Side-chain swaps in a minibinder against a (2Fe-2S) ferredoxin domain-containing protein

The target is a (2Fe-2S) ferredoxin domain-containing protein from Bdellovibrionales.

Target sequence: MKKEVTSWSKRAVFVCTKCSKEIAPSELSNTENVAENLKNYLKAELRSKSLSKEIRVMTSSCLGACPKGEQAIAVIDSDNSTTQTVIICHPEKDKTEILDFISR

Starting binder sequence: MREFPLDFAFLKSAEFQSALADELVEWGEEEGAEEAKVTLRVRDNNGREYYLIVYAEGRKKENGDFEYEVKIYFEEVKS

All structures and outcomes described here are computed predictions, and none has been tested experimentally.

The first candidate carries K37S, in the binder's second strand, and is predicted to leave binding essentially unchanged. K37 makes a backbone hydrogen bond with target T6, whereas serine only grazes target V5 through W8. The lysine appears dispensable, but serine offers no advantage, so the starting design remains the parent sequence.

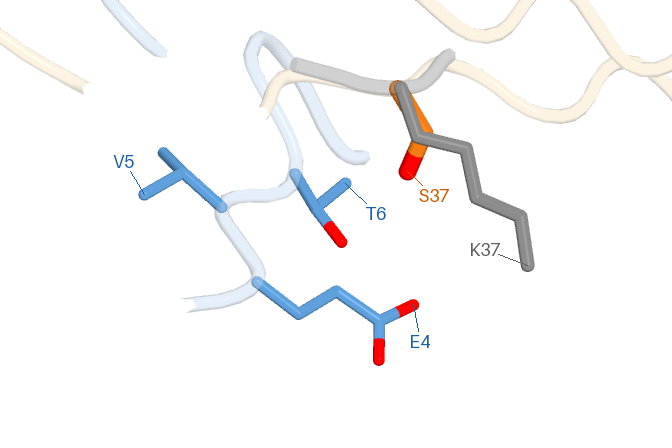
K37S beside target E4, V5 and T6, with the old side chain in gray, the new one in orange and target residues in blue. Throughout, dashed lines are the polar contacts of just the one model drawn; the discussion ignores those that don't recur across predictions.

Together, R2K, W27F and E35R are predicted to improve binding. In the first strand, lysine preserves the arginine's salt bridge to target E70 and backbone bond to I88. In the second helix, F27 gives up tryptophan's hydrogen bond to target T6 but still lies against T6, S7, W8, K53 and R56. In the second strand, E35 hardly reaches the target, while R35 rests on V5 and bonds to the backbones of K3 and T6. This closer strand pairing may help, although no swap can be credited individually. All three enter the parent sequence.

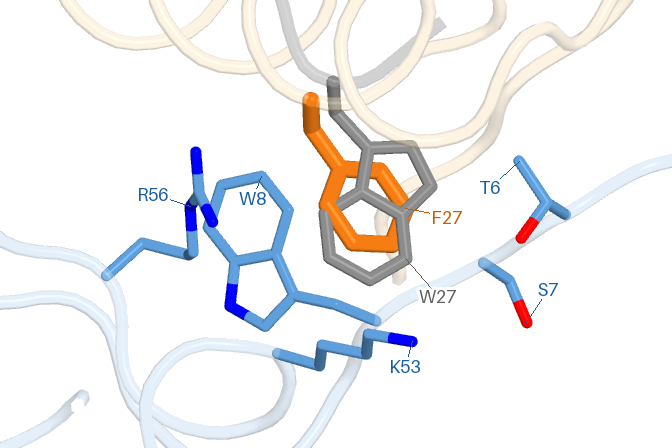
W27F with target T6, S7, W8, K53 and R56.

F4Y, in the first strand, is also predicted to strengthen binding. Tyrosine retains the backbone bond to target V86 and the packing against I88, but loses phenylalanine's packing against A65 and V86 and its bond to T85. Elsewhere, binder L20 gains target F14 and binder L40 gains S78, while other contacts lapse. These mixed changes do not clearly explain the gain. Y4 is carried forward.

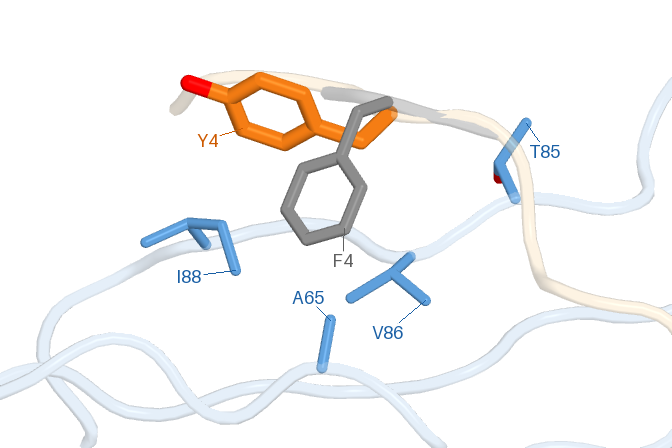
F4Y with target A65, T85, V86 and I88.

Combining F10W, G32D and K71M makes no appreciable difference to predicted binding. In the first helix, F10 sits against target F14 and L63; the larger tryptophan also reaches A74 and hydrogen-bonds to the C62 backbone. Loop residue 32 keeps its backbone bond to target K2, and position 71, in the fourth strand, has no persistent target contact in either form. The added contacts bring no net benefit, and the parent sequence stands.

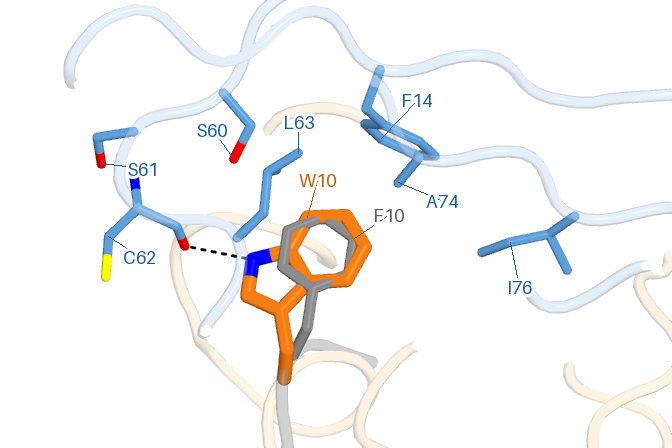
F10W with target F14, C62, L63 and A74.

A candidate with F10W, E15D and E34P is predicted to impair binding. W10 again extends to target C62 and A74. In the second helix, D15 bonds to target S61, which E15 only brushes. In the loop after that helix, P34 touches target E4 in place of the glutamate's contacts with target M1 and K2. This candidate alone cannot assign the loss to any one swap, and it is discarded.

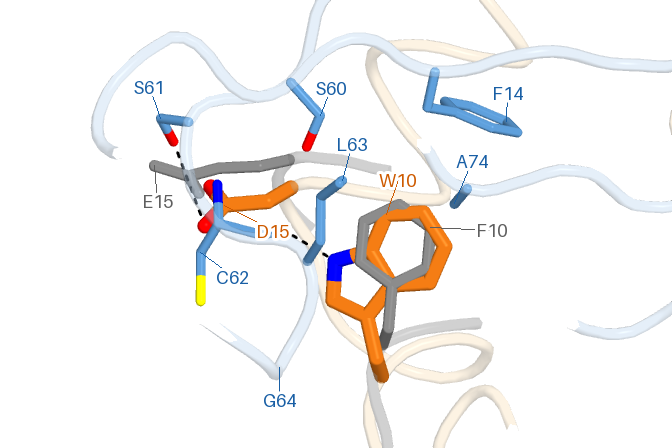
F10W and E15D with target F14, S61, C62, L63 and A74.

E34P by itself is predicted to weaken binding. The backbone bond to target K2 and the packing against target M1 again give way to contact with E4, and binder F66 also loses target M1. Proline has no amide hydrogen and restricts the backbone, so it probably keeps this loop from following the target's N-terminus. E34 stays.

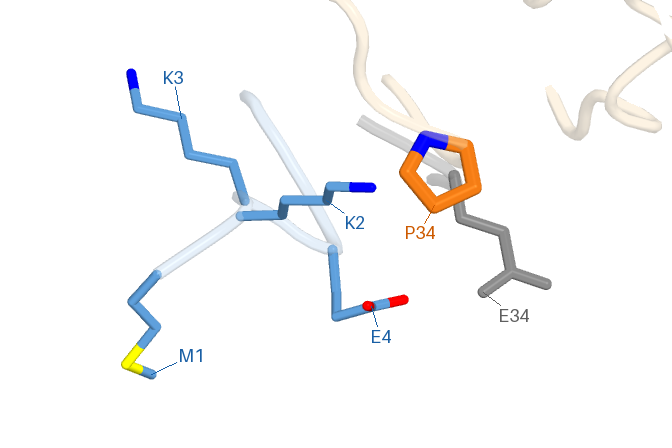
E34P with target M1, K2, K3 and E4.

With G32D alone, predicted binding is about the same. Aspartate maintains glycine's backbone bond to target K2 and adds contact with target M1. The loop evidently has room for a side chain here without needing one, and the swap is not adopted.

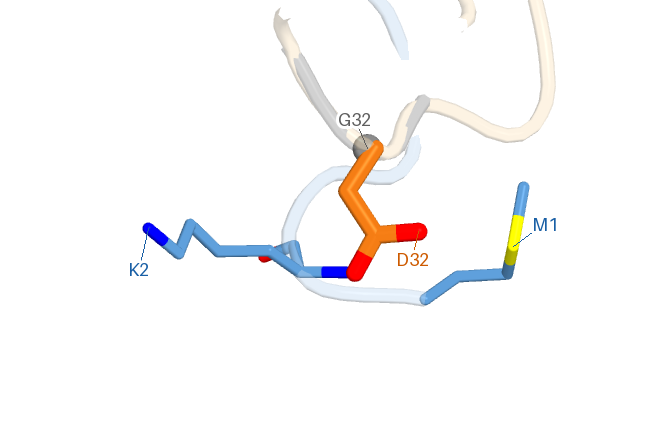
G32D with target M1 and K2.

The combination of E3F, E34P and R43K is predicted to impair binding. In the first strand, F3 adds target I87 to the glutamate's contact with F101, though binder M1 loses F101. In the second strand, K43 keeps the arginine's backbone bond to target Q84 and touches S81. P34 once more trades target M1 and K2 for E4. Since that swap is unfavorable alone, it could account for the result, leaving the other two unresolved. None is retained.

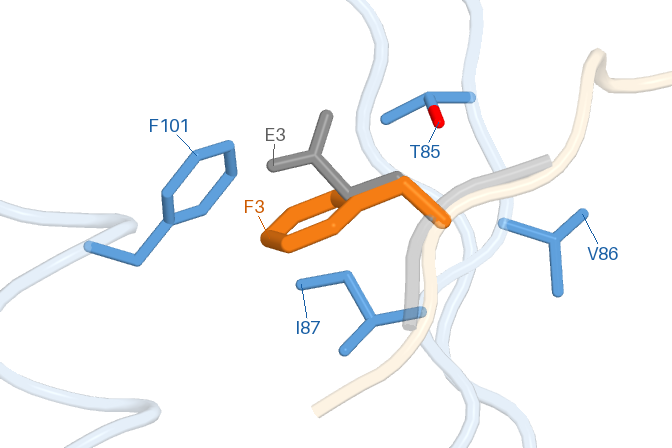
E3F with target T85, V86, I87 and F101.

Binding is predicted to weaken with Y4M, L6S and V42I. M4 keeps the tyrosine's contacts with target V86 and I88 and adds A65 and P67, while second-strand position 42 stays peripheral. Loop residue L6 nestles among target A74, I76, Q84, T85 and V86 and bonds to the Q84 backbone, but serine merely skims L63 and V86. Vacating this largely hydrophobic site is the likeliest cause, though it is not isolated. The parent sequence is unchanged.

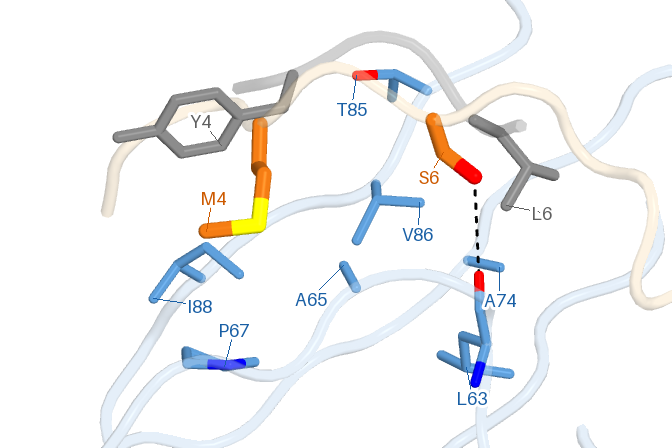
L6S and Y4M with target L63, A65, P67, A74, V86 and I88.

On its own, E15D is predicted to impair binding. Glutamate's glancing contact with target S60 and S61 becomes a hydrogen bond to S61, so the contacts do not explain the loss. One possibility is that aspartate, a poorer helix former, unsettles the second helix. E15 is kept.

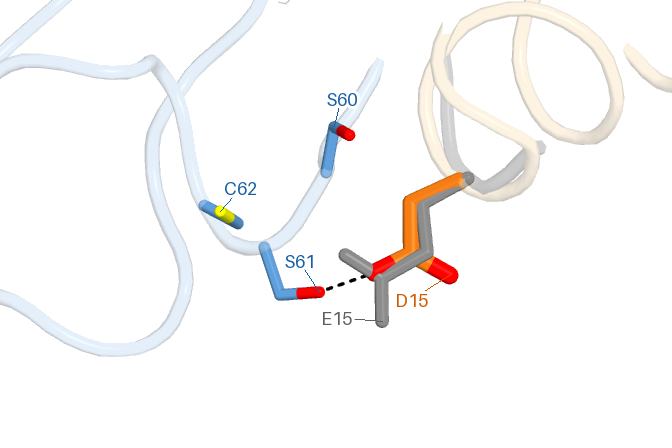
E15D with target S60, S61 and C62.

E23Y, in the second helix, is predicted to weaken binding substantially. E23 forms salt bridges with target K43 and R56 while lying against W8, R56 and M58. Tyrosine keeps that packing and bonds to S7, but cannot pair with the positive charges. Binder F10, L11 and L20 also lose hydrophobic contacts. The acid seems to anchor the helix, and it stays.

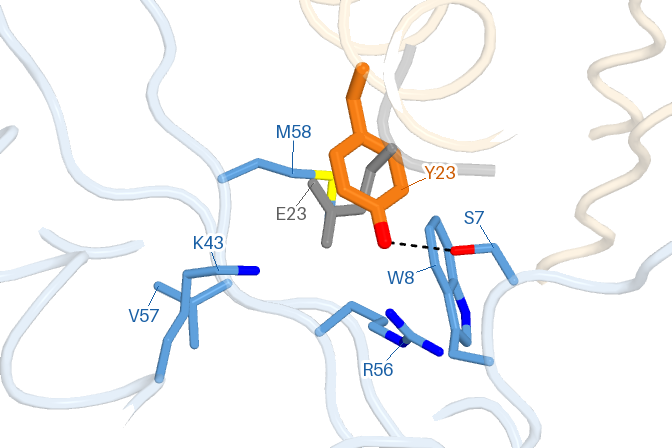
E23Y with target S7, W8, K43, R56 and M58.

A large drop in binding is predicted for A19M, E30D and R35Q together. In the second helix, A19 fits against target F14, whereas methionine makes only marginal contact with F14, M58 and T59, and neighboring binder L20 loses F14. D30 preserves the glutamate's salt bridge to target R56. Q35 keeps the arginine's contacts with target V5 and T6 but not its bond to K3. Crowding at position 19 and the lost bond are both plausible causes, and the candidate is set aside.

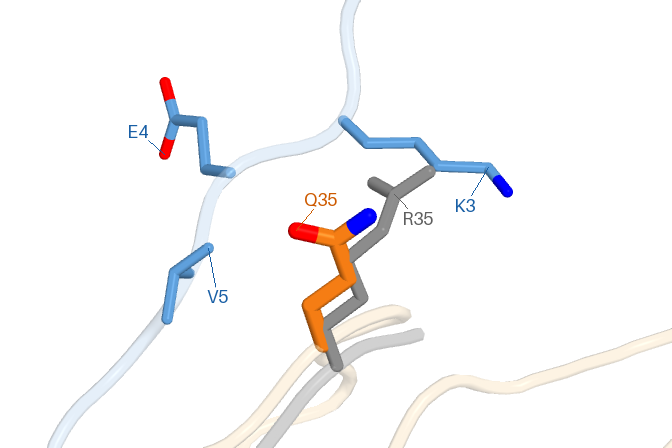
R35Q with target K3, E4 and V5.

F27D is predicted to impair binding severely. Aspartate bonds to target S7 and forms a salt bridge with R56, but the ring's broad packing against T6, S7, W8, K53 and R56 disappears. Binder E23 also loses its bridge to target K43, and binder L24 loses W8. Despite the nearby positive charges, this site appears to need a large nonpolar face. F27 remains.

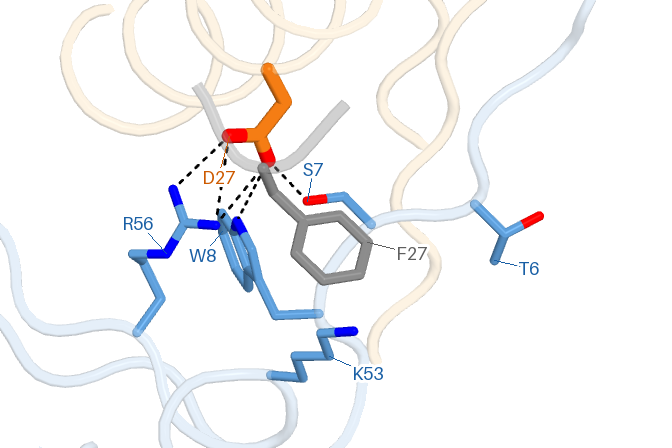
F27D with target T6, S7, W8, K53 and R56.

For R41P, in the second strand, the prediction is much weaker binding. Arginine rests on target D79, while proline touches S78 instead. Farther away, binder F27 loses target W8, and binder E31 and A33 lose T6. Proline may distort the strand and shift the surrounding interface, so R41 is preserved.

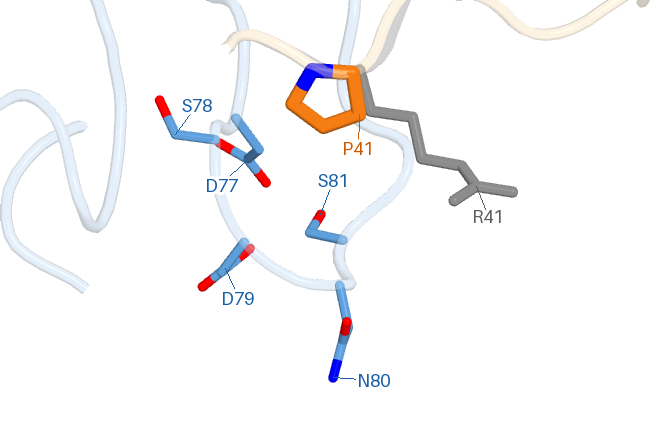
R41P with target S78 and D79.

F27P is predicted to weaken binding sharply. No reliable bound arrangement emerges, so its contacts cannot be described. Proline removes the ring that covers target W8 and its neighbors, and probably disrupts the second helix as well. The parent sequence keeps phenylalanine.

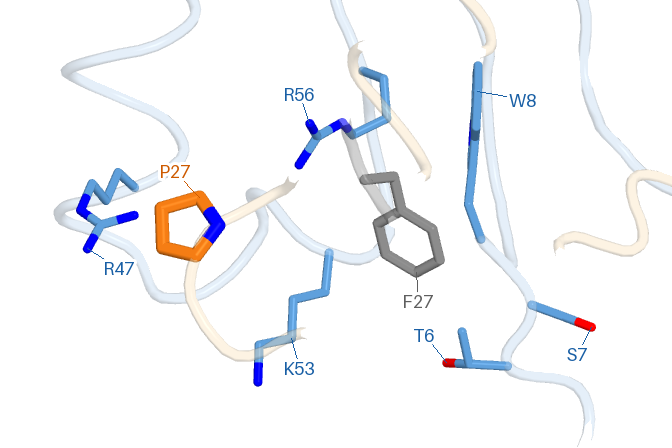
F27P, laid onto the parent sequence's pose, with target T6, S7, W8, K53 and R56.

L40E, in the second strand, is predicted to impair binding greatly. Leucine lies against target A12, I76 and S78. Glutamate hydrogen-bonds to W8 and S78 but abandons A12 and I76, and binder L20 loses target F14. The new bonds probably cannot repay the cost of placing a charge on this hydrophobic surface. The swap is rejected.

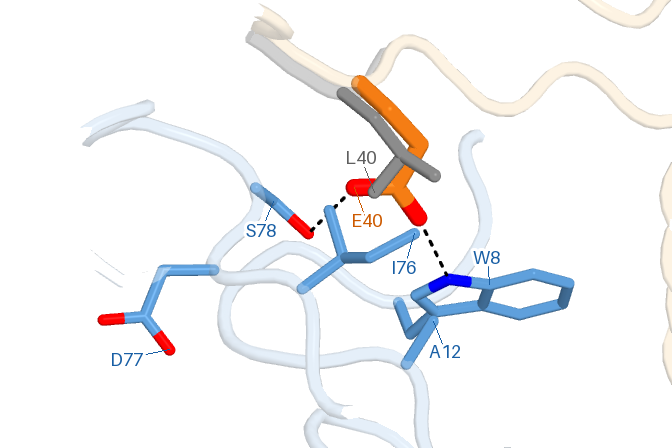
L40E with target W8, A12, I76 and S78.

The best design carries R2K, F4Y, W27F and E35R. It has a confidently modelled interface and is predicted to bind far more strongly than the starting design.

Final binder sequence: MKEYPLDFAFLKSAEFQSALADELVEFGEEEGAERAKVTLRVRDNNGREYYLIVYAEGRKKENGDFEYEVKIYFEEVKS

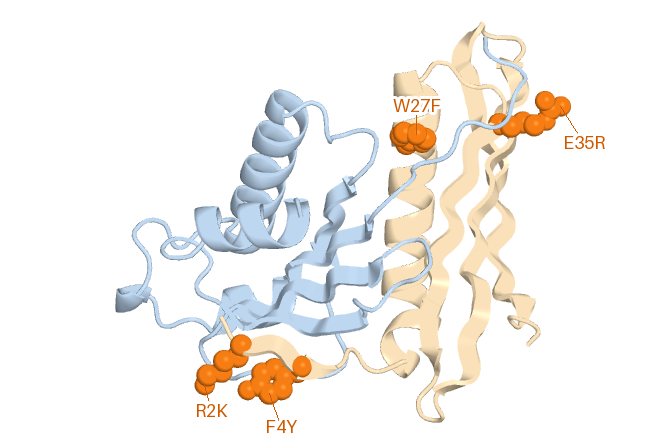
The final complex, with the target in pale blue, the binder in pale orange and side chains that differ from the start as orange spheres.

The predictions favor a binder that pairs its backbone with the target in two places: binder K2, Y4 and L6 along target I88, V86 and Q84, and binder residues 32 to 37 along target K2 through W8. Tyrosine is preferred to phenylalanine at position 4, and arginine suits position 35, though its contribution is not isolated. The target's hydrophobic surface around W8, A12, F14 and I76 calls for nonpolar partners, notably an aromatic ring at binder position 27, leucine at 40 and probably leucine at 6 and a small residue at 19. Beside that surface, glutamate is favored at binder position 23, pairing with target K43 and R56. The predictions disfavor proline at 27, 34 and 41, aspartate at 15, and exchanging hydrophobic packing at 27 or 40 for an acid, even one that makes new hydrogen bonds.